# Fitting a minibinder to the C2 domain of phospholipase C delta-3

An exposed β-strand edge poses a double chemical problem: its backbone needs hydrogen-bond partners, while the nonpolar side chains beside it need shelter from water. The site considered here, on the C2 domain of human 1-phosphatidylinositol 4,5-bisphosphate phosphodiesterase delta-3, combines such edges with a neighbouring surface of mixed oily and charged residues.

Target sequence: RQPDSTFDPEYPGPPRTTLSIQVLTAQQLPKLNAEKPHSIVDPLVRIEIHGVPADCARQETDYVLNNGFNPRWGQTLQFQLRAPELALVRFVVEDYDATSPNDFVGQFTLPLSSLKQGYRHIHLLS

Starting binder, 65 residues: MKKRTLILSLIIIKKEIKIKYSEIDKKKYKKYIEKIIKKTPDPEIAYDIWKDEDAEKYPEGYVDE

Folding the sequences together gives this model.
Amino acid sequence: RQPDSTFDPEYPGPPRTTLSIQVLTAQQLPKLNAEKPHSIVDPLVRIEIHGVPADCARQETDYVLNNGFNPRWGQTLQFQLRAPELALVRFVVEDYDATSPNDFVGQFTLPLSSLKQGYRHIHLLS
Amino acid sequence: MKKRTLILSLIIIKKEIKIKYSEIDKKKYKKYIEKIIKKTPDPEIAYDIWKDEDAEKYPEGYVDE
């Protein structure tokens, strides 16, 4: 056995970390469309894991109807990670549309190792 | 035009199943990390964090100083 030298991204072994993210609220959502000043976004949050192939995943919250100021989801998304040291976590907020593709609102990507536990505020870029 | 940010508030729990399984040597796996970044949409900030030795500054400490 060579435990310290046997890591292989194609064969990363069993899950070593469970990542649980409860998506609470957002603030300061930008206005997406100046031509539709009466349109209010229906925001959702998508969380993506980028890493070794077995860890790649995406999950999203339900959208919140008609709230462009302080949407509240309260949902928990959960991921199993086999190689957490190589994982990136991507946070995306989109405006839900039933009849066309969702509009991008903002995103931020950081290594899982940099994502601290507890109550956190993540600043997303648009 | 001013840069726009929105703030996402979360509760994050990382529950390790096997804590002592190793730190992966990021220098040893640099090219693999670069592949992950290439396949990740909008990865520029993530690359800067992995490149920067002070990797802890971005979640809570992402501050334009």

The binder lays a long strand between target segments R16–Q27 and G118–S126, and its helices cover the surface around target F7, L86 and P111. All structures and outcomes here come from computation, and none is measured. Each step is compared with the parent, meaning the best design up to that point.

## Step 1: K3R and Y29M

Binder K3 only grazes target L125, while Y29, in the binder's first helix, rests against target F7 and P9 and hydrogen-bonds to the F7 backbone. What follows if they become arginine and methionine?

Result: Predicted affinity rises, and both substitutions are carried forward. R3 has no lasting contact, whereas M29 lies against target F7, E85 and L86. Flexible methionine may fit this patch better, though neither substitution is tested alone.

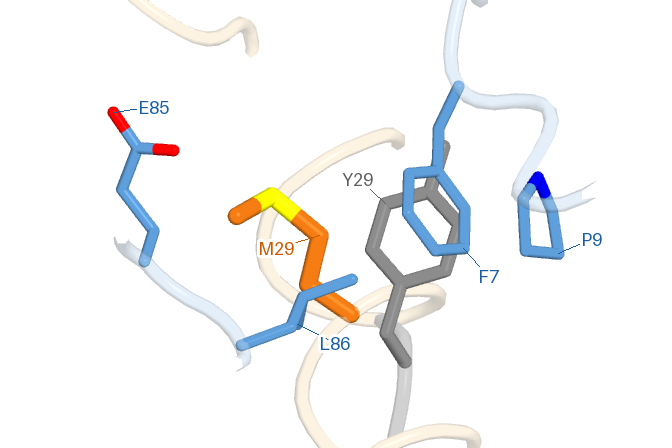
Y29M near target F7, P9, E85 and L86, with the old side chain gray, the new one orange and target residues blue. Throughout, dashed lines are the polar contacts of just the one model drawn; the text counts only contacts that most of the models share.

## Step 2: L8Y

L8, on the binder strand, sits among nonpolar target residues including V45, W73 and F91. Can tyrosine take its place?

Result: Predicted binding is essentially unchanged, and the parent stays. Y8 instead contacts target L24 and Y119–H121, and its backbone partners switch from I122 to L24 and T25. The strand appears to accommodate the ring by shifting.

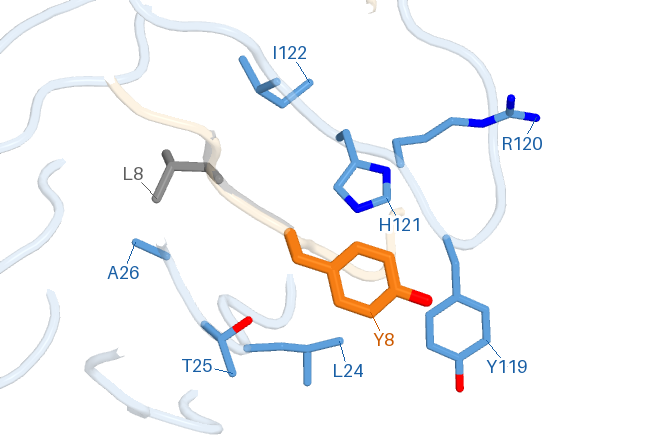
L8Y with target L24–A26 and Y119–I122.

## Step 3: I11K and W50L

Binder strand residue I11 touches target L24, and W50, in the second helix, covers target L86, L88 and P111. How do lysine and leucine compare?

Result: The pair is predicted to be tolerated but is not kept. K11 retains the backbone bond to target Q22 and reaches Y119, while L50 has no stable contact. The contacts do not explain why that loss costs so little.

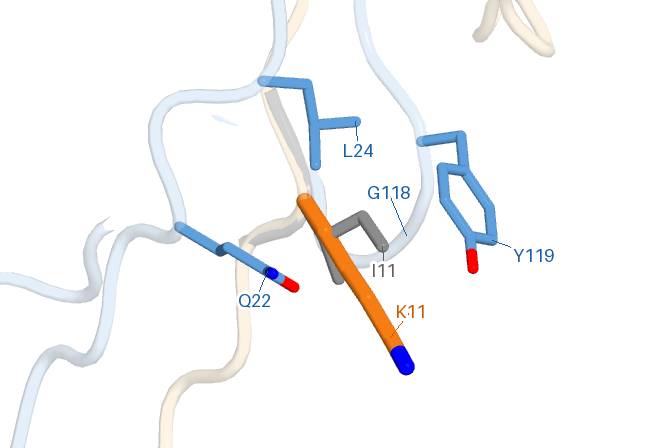
I11K with target Q22, L24, G118 and Y119.

## Step 4: Y21Q

Binder loop residue Y21 hydrogen-bonds to target R16 and E85. What does glutamine do here?

Result: Predicted affinity holds level, so the parent remains. Q21 still bonds to target E85, suggesting that a polar side chain can serve without a ring.

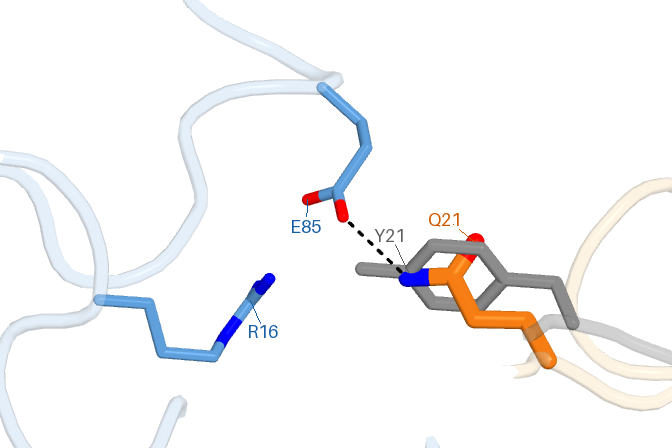
Y21Q beside target R16 and E85.

## Step 5: W50L

Binder W50 spans target L86, L88 and P111. What happens when leucine replaces it with no accompanying substitution?

Result: Predicted binding is about the same, and tryptophan stays. This time L50 touches target L88 and P111, so a smaller nonpolar group may be sufficient.

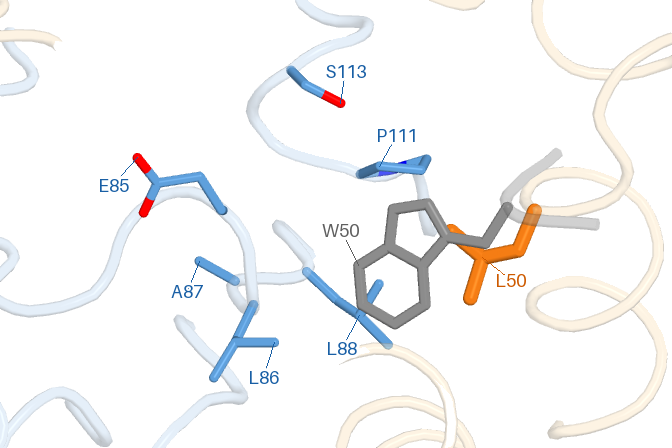
W50L with target E85–L88, P111 and S113.

## Step 6: I49M

I49, in the binder's second helix, leans on target P111. Does the longer, unbranched methionine make a difference?

Result: The substitution is predicted to be neutral and is set aside. M49 reaches target L110 as well as P111, but the added contact apparently brings little.

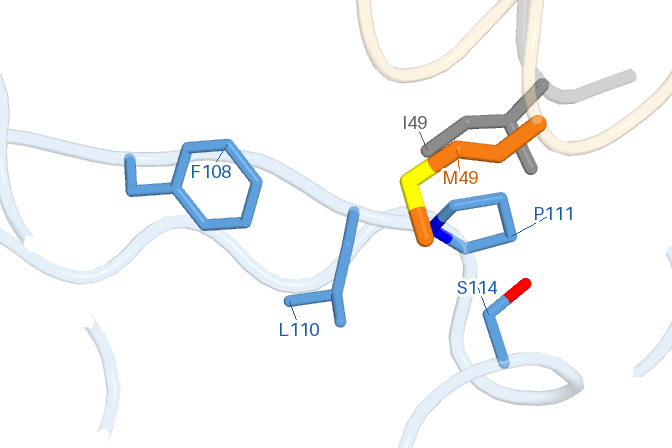
I49M with target F108, L110, P111 and S114.

## Step 7: K15H and Y62V

Binder strand residue K15 pairs through its backbone with target T18, and loop residue Y62 lies against target F108, L110 and I122. How do histidine and valine fare?

Result: Little change in affinity is expected, and neither is kept. H15 preserves the backbone bond, while V62 only brushes target F108. The packing of the binder's tail seems dispensable.

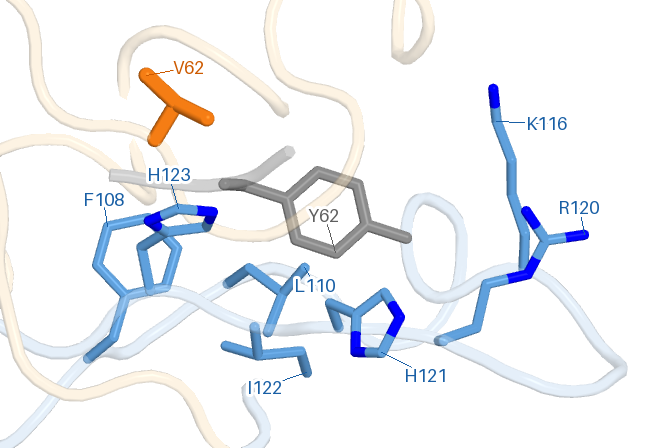
Y62V with target F108, L110, K116 and R120–H123.

## Step 8: I7R

On the binder strand, I7 pairs with the backbone of target Q27 and touches Q28, H121 and H123. What if it becomes arginine?

Result: Predicted binding is comparable, leaving the parent in place. R7 adds a hydrogen bond to target Q27, but the binder's tail loses links to target F108, R120 and H123. The gain and losses may cancel.

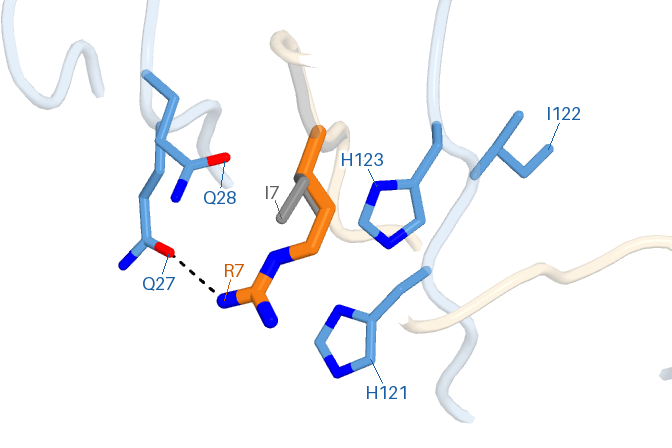
I7R with target Q27, Q28 and H121–H123.

## Step 9: K28R

K28, in the binder's first helix, hydrogen-bonds to target S5 and touches F7. Does the form of its positive charge matter?

Result: Arginine is predicted to be tolerated, and lysine stays. R28 still touches target F7 and bonds to its backbone in place of S5, probably an even exchange.

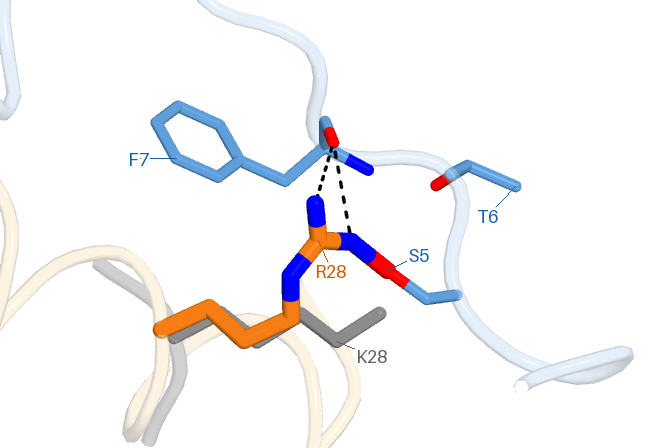
K28R with target S5, T6 and F7.

## Step 10: L6G

Binder strand residue L6 contacts target P30, V93, V105 and L124, and pairs with the L124 backbone. What comes of removing its side chain?

Result: L6G is expected to enhance affinity and joins the parent. G6 keeps the backbone bond, binder R3 now pairs with target S126, and binder T5 settles against target L124. Glycine usually destabilizes strands, but here it may let the neighbouring residues sit closer.

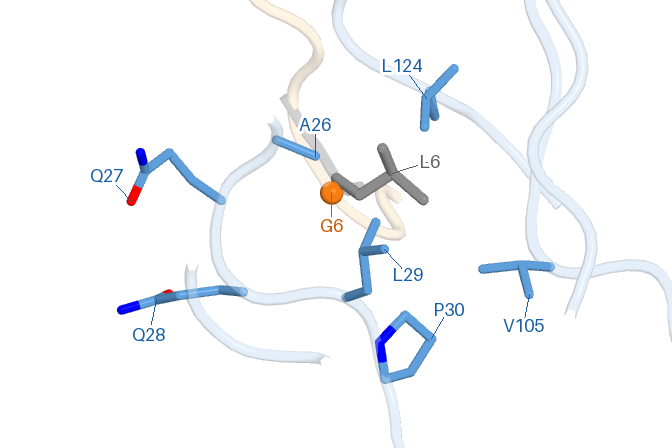
L6G with target A26–P30, V105 and L124.

## Step 11: D25N and I45P

In the binder's first helix, D25 hydrogen-bonds to target S5, T6 and F7; in the second, I45 touches target F108 and L125. What do asparagine and proline bring?

Result: Predicted affinity falls, and the pair is dropped. N25 bonds to the backbone of target S5 and F7, and P45 retains only F108. Losing the charge may weaken the hydrogen bonds, or proline may disturb the helix; the effects cannot be separated.

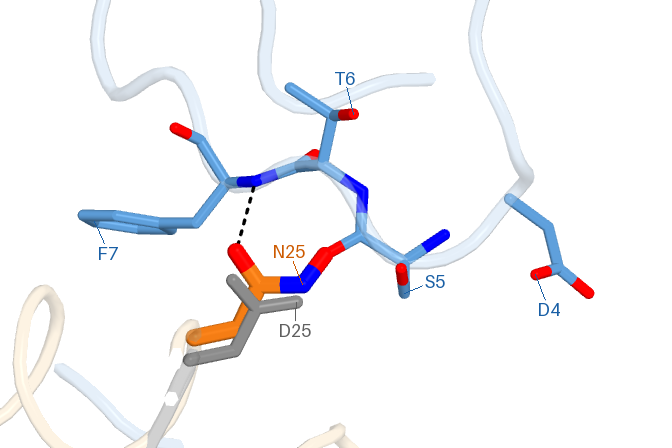
D25N with target D4, S5, T6 and F7.

## Step 12: I11V

Binder I11 pairs with the backbone of target Q22 and rests on L24. How does the strand respond to a side chain one carbon smaller?

Result: Predicted binding is unchanged, as is the parent. V11 keeps both interactions, plausibly because valine shares isoleucine's strand-friendly branching.

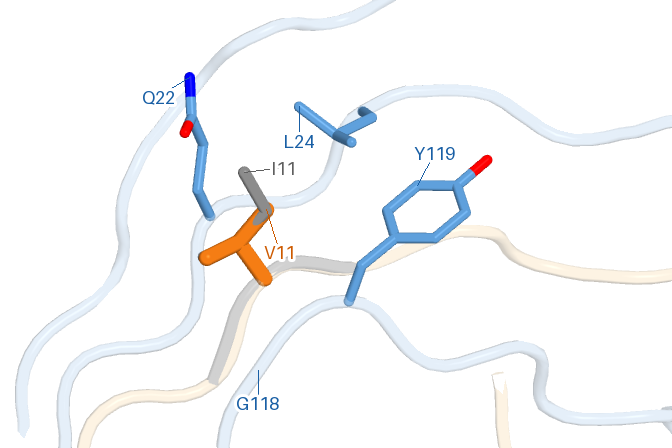
I11V with target Q22, L24, G118 and Y119.

## Step 13: E60R

Binder loop residue E60 has no persistent target contact in the parent. Does reversing its charge matter?

Result: The reversal is predicted to be neutral and is not adopted. R60 also finds no lasting partner, which likely explains the indifference.

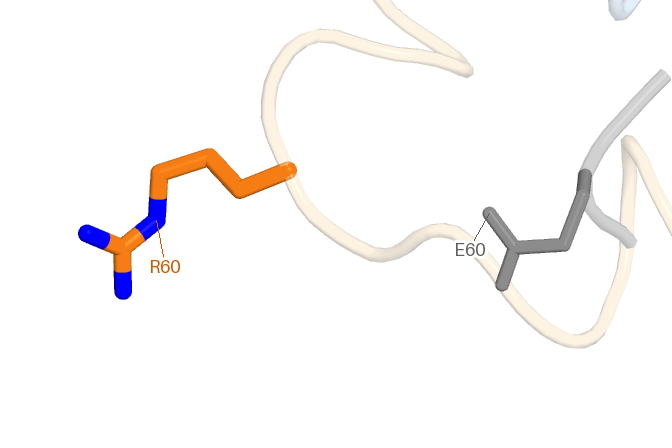
E60R, with the old binder laid onto the new pose and no target residue near enough to draw.

## Step 14: I12N

Binder strand residue I12 nestles against target I21, L115, Q117 and R120. What happens with a polar residue of similar size?

Result: Asparagine is predicted to impair binding, so isoleucine stays. N12 hydrogen-bonds to the backbone of target L115 and K116 but packs only against L115. The new bonds probably fail to repay the lost nonpolar contact and the cost of taking an amide out of water.

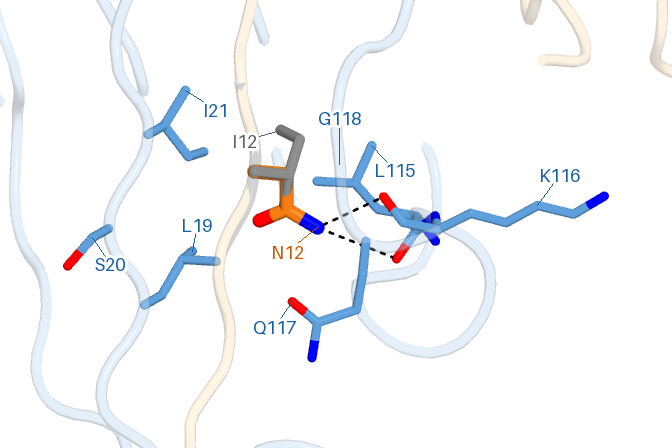
I12N with target L19–I21 and L115–G118.

## Step 15: I49M and Y62F

Binder I49 now touches target F108 and P111, while binder Y62 contacts target L110, L115 and I122 and bonds to the K116 backbone. How do methionine and phenylalanine perform together?

Result: Predicted affinity hardly moves, and neither is retained. M49 meets target L110 and P111, and F62 merely skims H121 and H123, again suggesting that the tail contributes little.

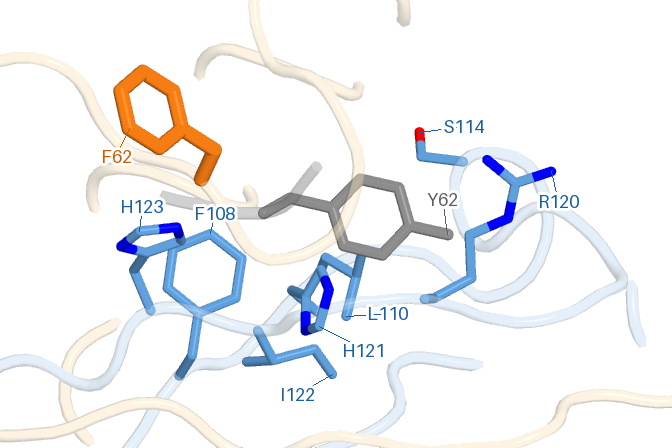
Y62F with target F108, L110, S114 and R120–H123.

## Step 16: L8M and M29V

Binder L8 occupies the pocket around target V45, W73 and F91, and binder M29 spans target F7, E85 and L86. What follows from swapping both for other nonpolar residues?

Result: Predicted binding is sharply reduced, and both are discarded. M8 moves to target L29, P30 and L124, its backbone pairing slipping from I122 to L124, while V29 reaches only L86. Either could be responsible, although the tolerated L8Y suggests that displacing residue 8 need not be costly in itself.

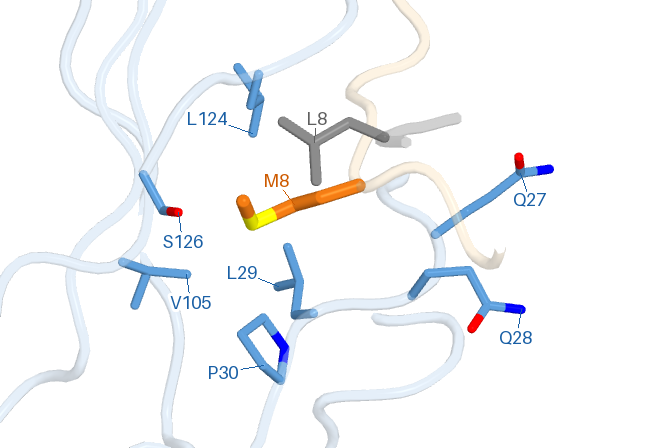
L8M with target Q27–P30, V105, L124 and S126, the old binder laid onto the new pose.

## Step 17: I24K and I33R

In the binder's first helix, I24 touches target D4 and I33 touches target L86. What if both become positively charged?

Result: The pair is predicted to be advantageous and is carried forward. K24 makes no sustained contact, while R33 stays against target L86 and bonds to the E85 backbone. Binder A46 and W50 also gain packing. Arginine's nonpolar stem and polar tip may suit this boundary, but the credit belongs to the pair.

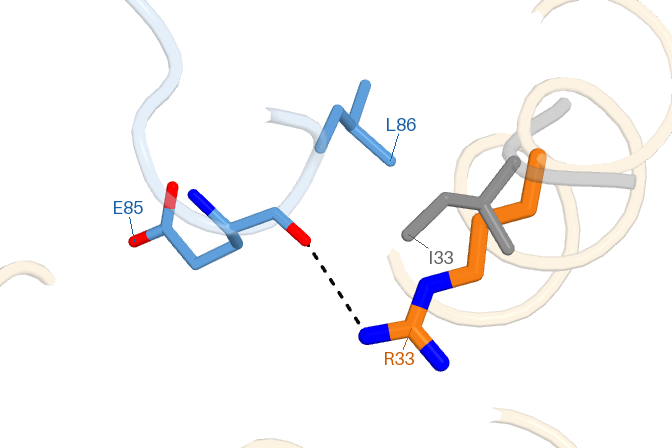
I33R beside target E85 and L86.

## Step 18: L10F and I17D

On the binder strand, L10 lies among target I21, V23, F91 and I122, and I17 pairs with the backbone of target R16. How are a ring and an acid received?

Result: Both together are predicted to be tolerated, and the parent stands. F10 gives up target V23 but adds L115, R120 and H121, and D17 keeps the backbone bond. The pocket seems able to house a larger nonpolar group.

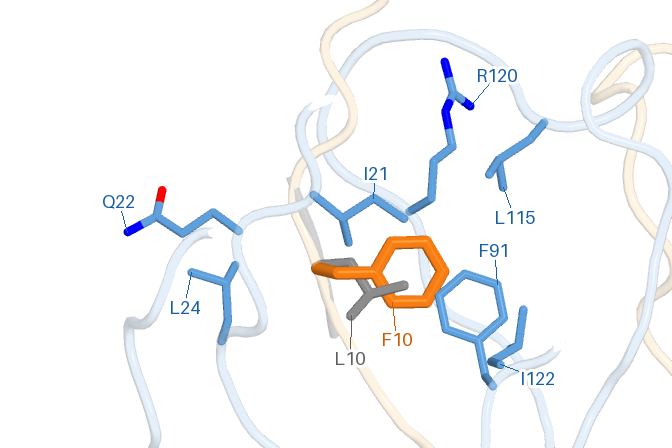
L10F with target I21, F91, L115, R120 and I122.

## Step 19: I12V and I49T

Binder I12 contacts target L115, K116, Q117 and R120, and binder I49 rests on target P111. What is the effect of shortening both?

Result: These substitutions are expected to reduce affinity and are not kept. V12 loses target R120, T49 still touches P111, and binder R33 loses its bond to target E85. Poorer filling at position 12 would agree with I12N, but a polar threonine against proline could also contribute.

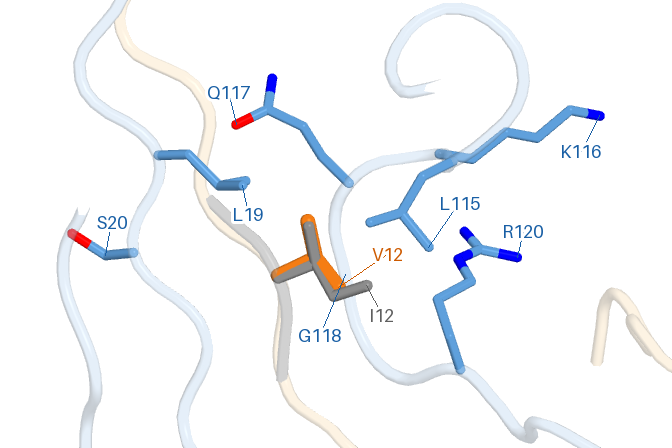
I12V with target L19, S20, L115–G118 and R120.

## The design with K3R, L6G, I24K, Y29M and I33R

The best design comes from step 17. Its predicted binding is greatly improved over the start, and its interface is modelled with confidence.

Final sequence: MKRRTGILSLIIIKKEIKIKYSEKDKKKMKKYREKIIKKTPDPEIAYDIWKDEDAEKYPEGYVDE

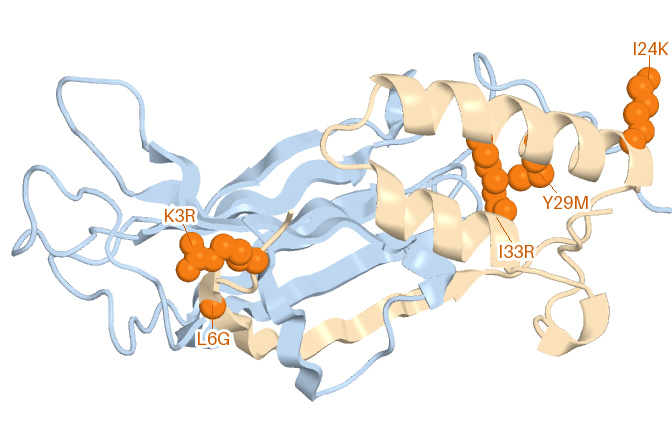
The final complex, with the target pale blue, the binder pale orange and side chains that differ from the start as orange spheres.

## What this target wants from a binder

The predictions favor a long strand that pairs with both target edges. Along it, binder L8 and L10 fill the nonpolar interior around target F91, and aromatic replacements bring no gain. Position 12 does best with isoleucine beside target L115, and position 6 does better with glycine than leucine. Binder positions 7, 11, 15 and 17 accept different side chains while keeping their backbone bonds.

On the first helix, the favored combination has aspartate at 25 to bond with the target backbone, methionine at 29 to span target F7 and L86, and arginine at 33 to reach target E85, although none is tested alone. The second helix presents nonpolar side chains at 45, 49 and 50 to the surface around target F108 and P111, with some freedom of shape at 49 and 50. Binder positions 60 and 62 appear to matter little.

The predictions argue against polar asparagine at position 12, and against the pairs D25N with I45P, I12V with I49T and, most strongly, L8M with M29V.